The site on this bacterial VapC family toxin, part of a type II toxin-antitoxin system, poses a problem of mixed chemistry. Its largely helical surface sets acidic and basic side chains among polar and hydrophobic ones, so a binder must cover nonpolar groups without stranding the charges beside them.

The target sequence is: MRFLLDTHTLLWYDTAKALLSARVLALVRNRSHEVYVSSITAWELAIKWKLGRLPSARNLLEEYHSSLQVYGFLELPFSSVHALQASRYDQEHKDPFDRALAAQAQVEQLTLLSKDEVFDRFGVSRLW

The starting design, an 89-residue minibinder, is: MTVAEILEEVKEEAFELYKKYEDEELEIATEDALEQAAYLIKRMKKEGYSLEEIREYAMDFVKRKFEAYKLIKKYEEEDEDEDEEEENQ

Here is the predicted structure of the unmutated complex.
């Protein structure tokens, strides 16, 4: 199966795996699955950490690529196709990172691993 | 100093940091710390770092990861209590 992590799922997997549902933890640990992390997630973590809004992200940012390699996660570049799809979502949801992730999940036909039910509004598959 | 000594120190540090939490959390955190330390040792040796430099970095990394863990647990407890409105005001 092919999954995309949202930013909190990656952060929790890196730092606090017990906060993942047992289902999500098992899916991510199964090396027969392809687990993607968006390049937008790196940007979100970096911005929020710099602004003091996500101090827990420091370790992950410092060892970002090493951590993805340890976990067996694949990087998913953010493209103009993804950006244009993200622009088509209702502007009521103002988080551009959520819109970007939803667009990538939709375009690339990935199942999003996220606790956040807001993603159900975007017409993407979500598991938790 | 040896690789095994570094890994044992990391294991002991993870145990001391997480011992007041549930047994499952302690077990997961200990396994994670060892996995990360093994990776750091392998990578940093290829980059030319000494084992002492690697030990110092790995021990600091485990401690900082615990601080991040505490922050995440604090915010999750606040979200579960639905005190987001209290926190904003």
């Amino acid at each position: 199966m092919r999954f995309l992590l949202d930013t909190h799922t990656l952060l929790w997997y890196d730092t606090a795996k017990a906060l993942l549902s047992a289902r999500v933890l098992a899916l991510v640990r199964n090396r027969s699955h392809e687990v993607y992390v968006s390049s937008i997630t790196a940007w979100e973590l970096a911005i929020k950490w710099k602004l003091g809004r996500l101090p827990s992200a420091r370790n992950l940012l410092e060892e970002y690529h090493s951590s993805l390699q340890v976990y067996g996660f694949l990087e998913l570049p953010f493209s103009s196709v993804h950006a244009l799809q993200a622009s088509r979502y209702d502007q009521e949801h103002k988080d551009p990172f959520d819109r970007a992730l939803a667009a990538q999940a939709q375009v690339e036909q990935l199942t999003l691993l996220s606790k956040d039910e807001v993603f159900d509004r975007f017409g993407v598959s979500r598991l938790w | 100093m040896t690789v095994a000594e570094i890994l044992e120190e990391v294991k002991e540090e993870a145990f001391e940091l997480y011992k007041k939490y549930e047994d499952e959390e302690l077990e997961i955190a200990t396994e994670d710390a060892l996995e990360q330390a093994a990776y750091l040792i392998k990578r940093m040796k290829k980059e030319g770092y000494s084992l002492e430099e690697i030990r110092e970095y790995a021990m600091d990394f485990v401690k900082r990861k615990f601080e991040a863990y505490k922050l995440i647990k604090k915010y999750e407890e606040e979200d579960e209590d639905e005190d987001e409105e209290e926190e904003n005001q």

All structures and binding outcomes described here come from computed models of the complex, and none is measured. The binder initially meets the target mainly through its second and third helices, which are followed by an acidic tail. Each trial substitutes binder residues in the working design, the best so far, and is compared with it.

The first trial combines R43→A and K65→Y, which the model estimates to diminish binding greatly. Originally, R43 in helix 2 forms a salt bridge with target E63, while K65 in helix 3 packs on target D14 and T15 and hydrogen-bonds to the D14 backbone. The variant has no reliable placement. Removing positive charges from acidic neighbours is a plausible cause, although the two losses cannot be separated.

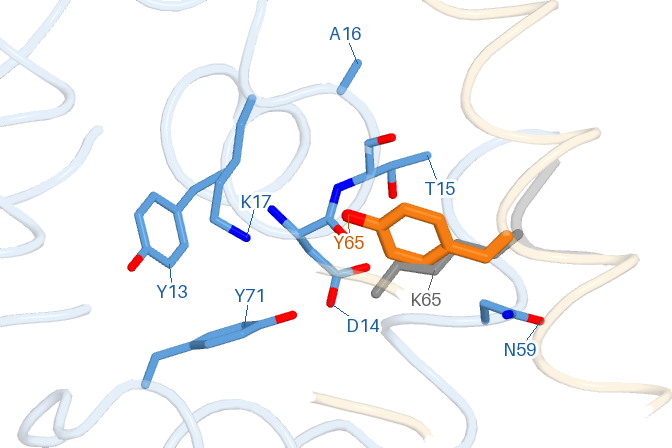
K65→Y is overlaid on the earlier pose near target D14, T15 and Y71, with the old side chain gray, the new one orange and target residues blue. These views use one predicted model apiece and draw its polar contacts as dashes; the description keeps to bonds found in a majority of the models.

The second trial tests E85→P, and predicted binding holds. Neither side chain at this tail position keeps contact with the target, although binder Y39 adds packing against target Q69. The starting design stays.

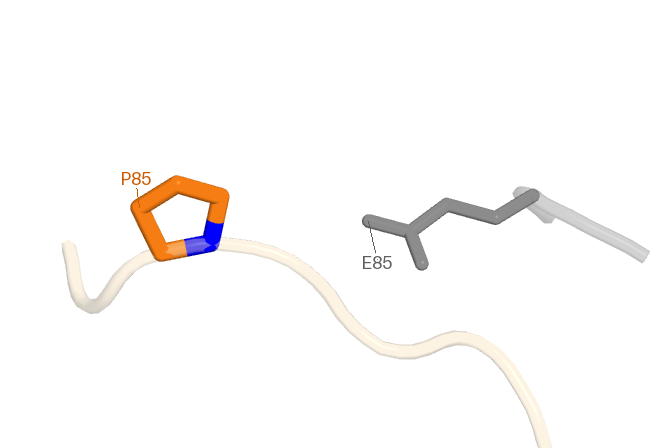
E85→P is shown with no target residue close enough to draw.

With Y49→K, E82→P and E85→P, the third variant's predicted affinity is higher, and it becomes the working design. Loop positions 49 and 85 make no steady contact before or after, and P82 only grazes target H8, R53 and L54. Elsewhere, binder R64 gains packing on target R58, and binder D83 on target H8. Prolines may restrict the tail usefully, but these contacts do not clearly explain the gain.

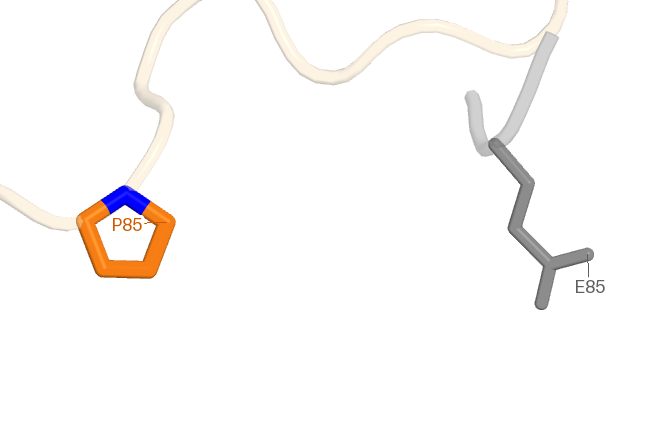
E85→P is shown in this variant, again without nearby target residues.

In the fourth trial, Y39→F and L71→H likely leave the complex about as tight as before, and neither is kept. In helix 2, phenylalanine loses the hydrogen bond to target Q69 but packs on S66, Q69 and V70, suggesting that the ring matters more than its hydroxyl. In helix 3, histidine retains leucine's contact with target P55 but not with S56.

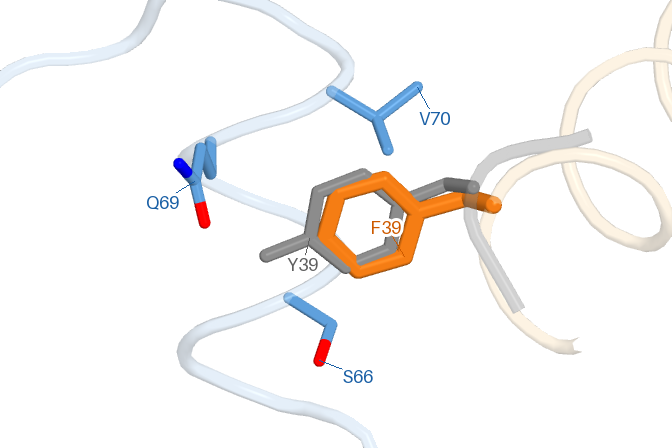
Y39→F is shown beside target S66, Q69 and V70.

The fifth trial brings together D32→Y, Y39→R, I72→M and P82→A, which are estimated to weaken binding severely. No dependable pose emerges. The substitutions remove the charge paired with target K17, replace the ring on target V70, alter the branched side chain lying against target L11, W12 and their neighbours, and free the tail. Any of these could contribute.

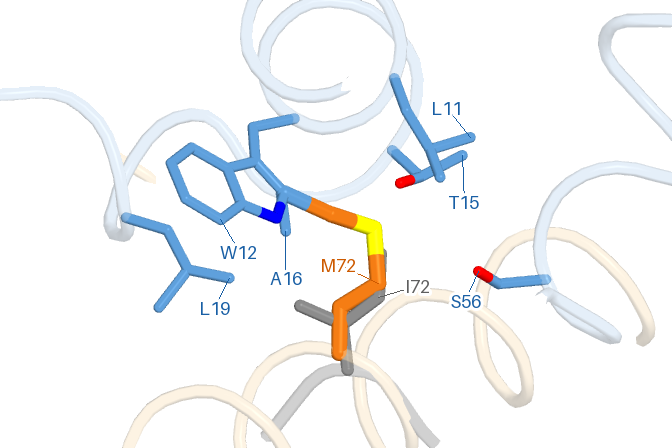
I72→M is shown among target L11, W12, T15, A16, L19 and S56.

For R43→I with D81→S, in the sixth trial, predicted binding worsens sharply. The model cannot place this binder confidently. Isoleucine can reproduce neither arginine's salt bridge with target E63 nor its hydrogen bond to S66, whereas D81 merely brushes target H8. As in the first trial, losing R43 is a likely cause, though it is not isolated.

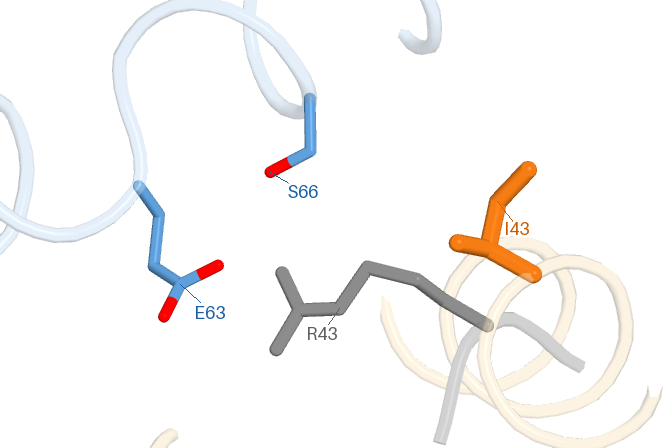
R43→I is shown beside target E63 and S66.

With K65→E and D81→I, the seventh variant's computed affinity is far lower. Its position on the target is uncertain. K65 in the working design engages both the backbone and the carboxylate of target D14, so glutamate would remove a hydrogen-bond donor and turn attraction into repulsion. A contribution from the tail substitution cannot be excluded.

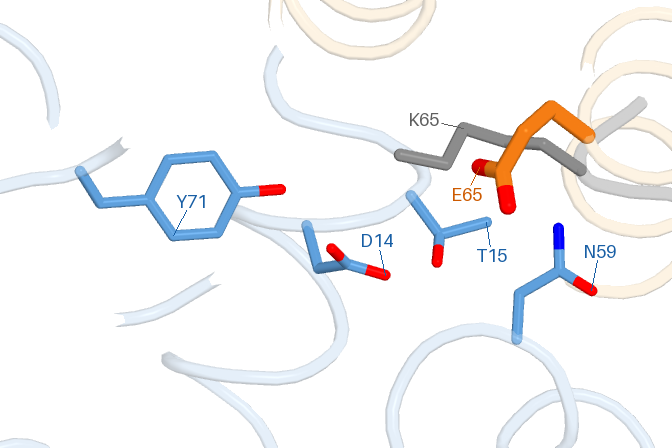
K65→E is overlaid on the earlier pose near target D14, T15, N59 and Y71.

The eighth trial's E35→D, K63→R, A68→I and E77→A likely loosen the complex. The shorter D35 in helix 2 scarcely reaches target V70, while I68 in helix 3 extends alanine's contact with target S56 to T15. Binder positions 63 and 77 remain without steady partners. Packing on target K17 by binder D32 and on target A16 by binder Y69 is lost despite gains elsewhere, perhaps because the bulkier I68 disturbs the fit.

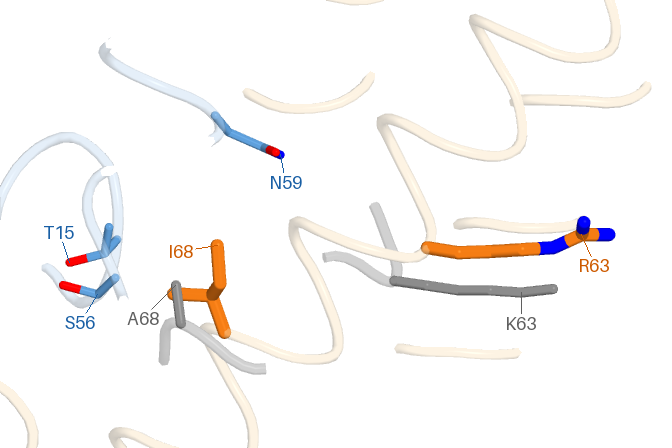
A68→I and K63→R are shown with target T15, S56 and N59.

The ninth trial makes only Y75→G, which the model estimates to boost binding. Neither residue holds the target directly, but the pose shifts, and binder E77 now packs on target L54 and P55 and hydrogen-bonds to the S56 backbone. Tail contacts with target L19 and H8 are given up. Glycine probably lets the chain turn more freely after helix 3, and it is carried forward.

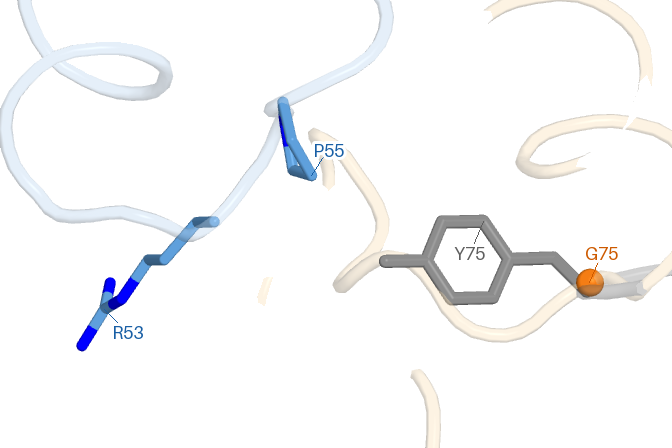
Y75→G is shown near target R53 and P55.

In the tenth trial, L40→K and Y57→R, predicted binding worsens greatly. Where leucine hardly touches target E63, K40 forms a salt bridge and also hydrogen-bonds to S66. R57, however, loses tyrosine's hydrogen bonds to target E62 and E63 and its packing on E63. The pose moves, and helix 2 sheds packing on target K17, S66 and V70. A new ion pair evidently need not repay a disrupted fit.

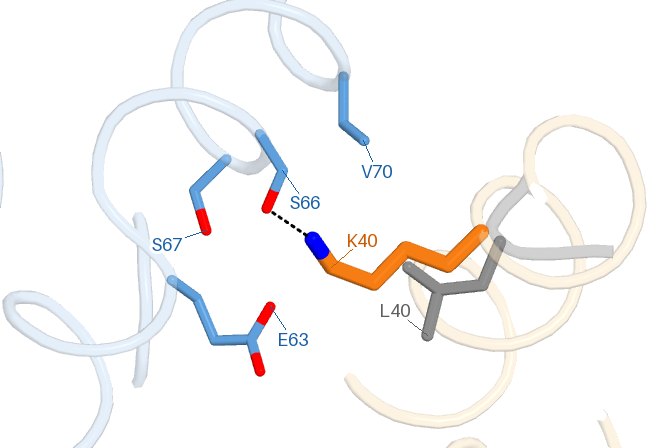
L40→K is shown near target E63, S66, S67 and V70.

With I28→D and Y69→F, the eleventh variant's expected affinity is higher, and both substitutions are kept. D28 in helix 2 preserves packing on target K17 and adds a salt bridge with R29, suiting this basic patch. F69 packs on target T15 and A16 as tyrosine does, while binder I72 loses target A16 and L19. The salt bridge is an appealing explanation, but neither substitution is tested alone.

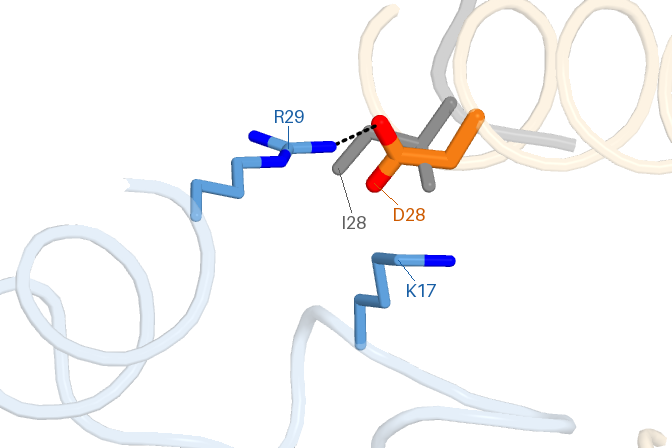
I28→D is shown with target K17 and R29.

The twelfth trial pairs L26→V with A68→I, and the complex is likely much looser. Position 26 has no steady target contact in either form. I68 reaches target T15 and N59 as well as S56, but binder L71 loses S56. Together with the eighth trial, this suggests that position 68 has little room, although V26 could also disturb the binder's own helix.

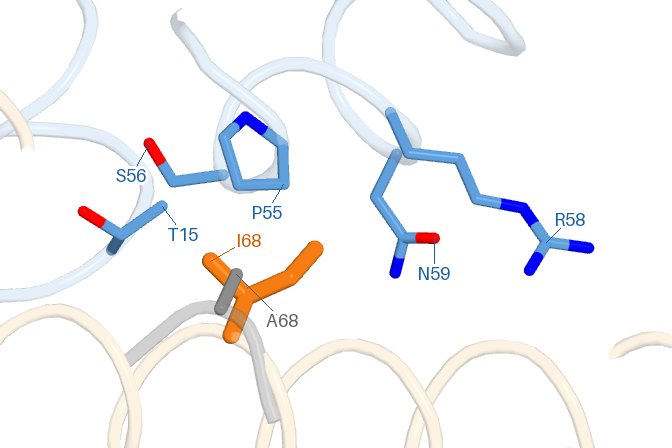
A68→I is shown among target T15, P55, S56, R58 and N59.

The thirteenth trial's F61→L, A68→H and E84→W are estimated to diminish binding heavily. The model finds no trustworthy arrangement. These substitutions remove the helix 3 ring lying on target N59 and E63, enlarge position 68 again, and abolish a tail salt bridge with target K94. Their separate costs are unknown.

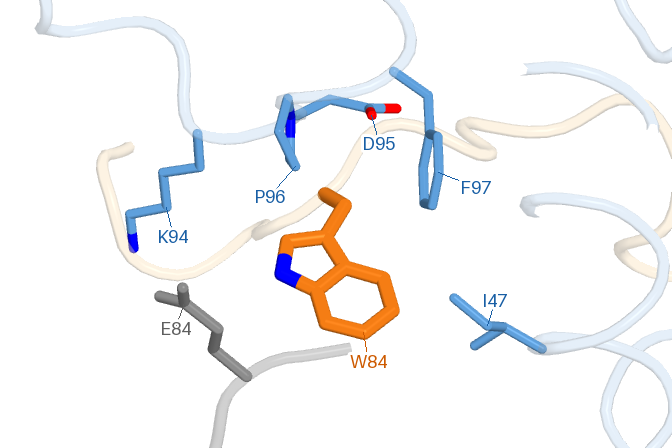
E84→W is overlaid on the earlier pose near target I47, K94, D95, P96 and F97.

For E78→R with E80→L, in the fourteenth trial, predicted binding worsens. R78 loses glutamate's packing and backbone hydrogen bond with target R53. L80 forfeits a salt bridge with target K48, though it also removes a charge close to target E44 and D98. This stretch of tail seems better served by acidic residues, given its basic partners.

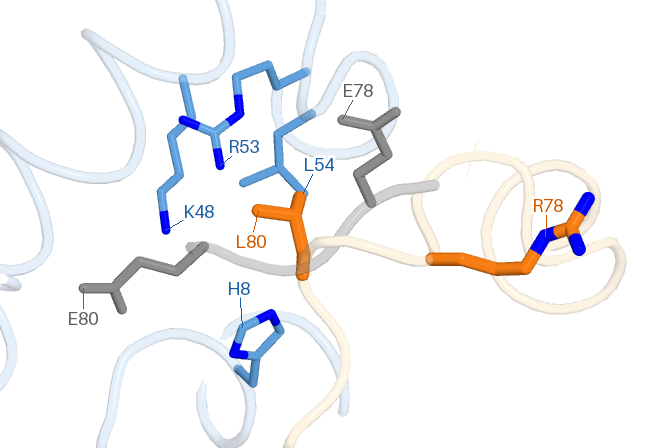
E78→R and E80→L are shown near target H8, K48, R53 and L54.

With Q36→I, R64→L, F69→M and L71→V, the fifteenth variant's modelled affinity is far lower. It lacks a convincing pose. Nonpolar replacements cannot supply Q36's hydrogen bond to target Y71, or R64's hydrogen bond to target N59 and salt bridge with E62. Those losses could explain the result, as could altered packing at binder positions 69 and 71.

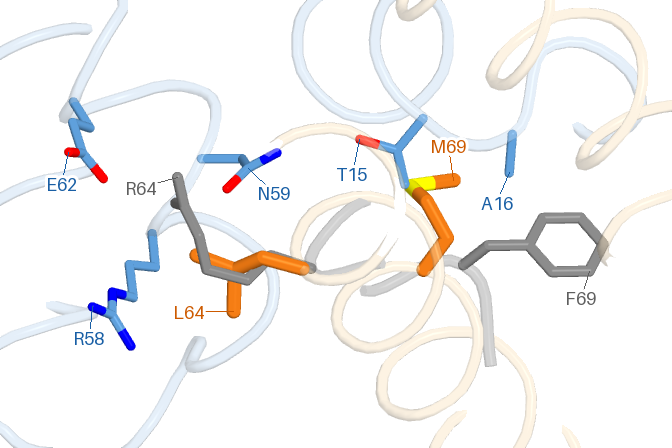
R64→L and F69→M are overlaid on the earlier pose near target T15, A16, R58, N59 and E62.

The sixteenth trial's A29→V, E35→D, I72→V and E84→S likely tighten the complex, and all are adopted. V29 brushes target T15, D35 draws back from target V70, and S84 relinquishes the bridge to target K94. V72 leaves target L11, W12 and S56, packing instead on T15 and A16. In the shifted pose, binder Q36 gains a hydrogen bond to target S67 and packing on V70 and Y71. Better seating of the helices may outweigh the losses. Since E35→D also appears in the unfavourable eighth trial, its own effect is unresolved.

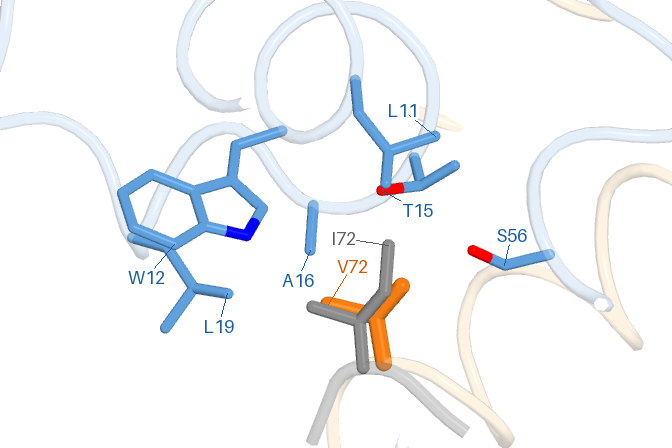
I72→V is shown among target L11, W12, T15, A16, L19 and S56.

The seventeenth trial combines D32→E, L40→Y, L71→I and P82→A, which are estimated to reduce binding greatly. E32 keeps the salt bridge to target K17 and adds packing on Y71. Y40 and I71 retain their predecessors' partners, and position 82 stays out of contact. Yet the pose shifts, binder D28 loses target K17, and binder Q36 loses target S67 and V70. The larger side chains may displace helix 2.

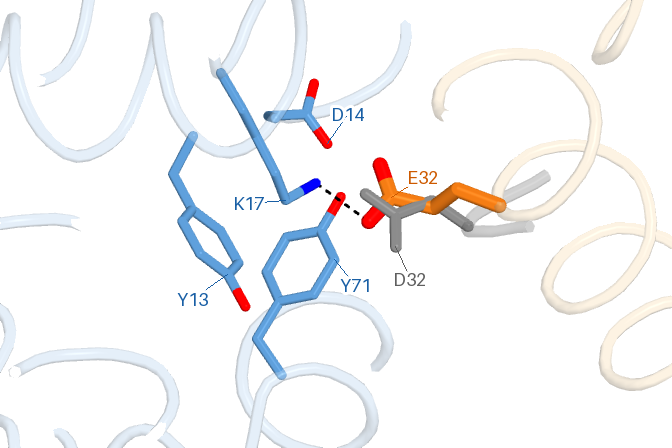
D32→E is shown near target Y13, D14, K17 and Y71.

The best design is therefore that of the sixteenth trial, with a confidently modelled interface and much stronger predicted binding than the start. It carries I28→D, A29→V, E35→D, Y49→K, Y69→F, I72→V, Y75→G, E82→P, E84→S and E85→P.

Its sequence is: MTVAEILEEVKEEAFELYKKYEDEELEDVTEDALDQAAYLIKRMKKEGKSLEEIREYAMDFVKRKFEAFKLVKKGEEEDEDPDSPEENQ

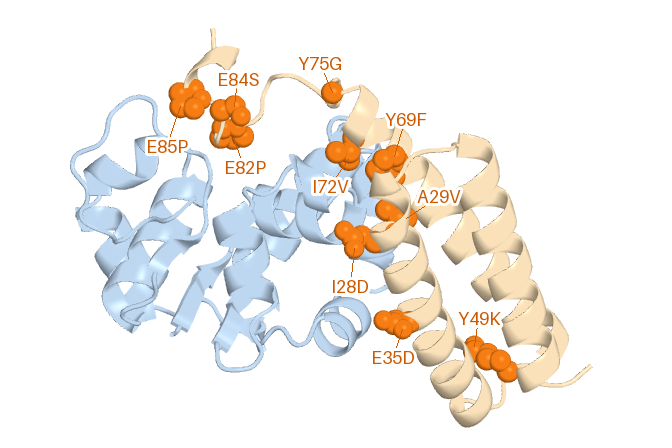
The final complex shows the target in pale blue, the binder in pale orange and side chains differing from the start as orange spheres.

The predictions favor a binder that matches this target's charges patch by patch. Aspartates at binder positions 28 and 32 face target R29 and K17, while R43, R64 and K65 pair with target E63, E62 and D14. Binder Q36 supplies hydrogen bonds to target S67 and Y71. Aromatic rings suit position 39, against target S66 and V70; positions 57 and 61, around target E63 and N59; and position 69, against target A16. Compact side chains at 68 and 72 fit near target S56 and T15, and glycine at 75 appears to let the acidic tail reach target R53 through S56.

Although most of this evidence comes from combined substitutions, the models argue against removing the paired basic residues, enlarging position 68, or stripping acids from positions 78 and 80. They also disfavor adding a local contact at the expense of how the two helices sit on the target.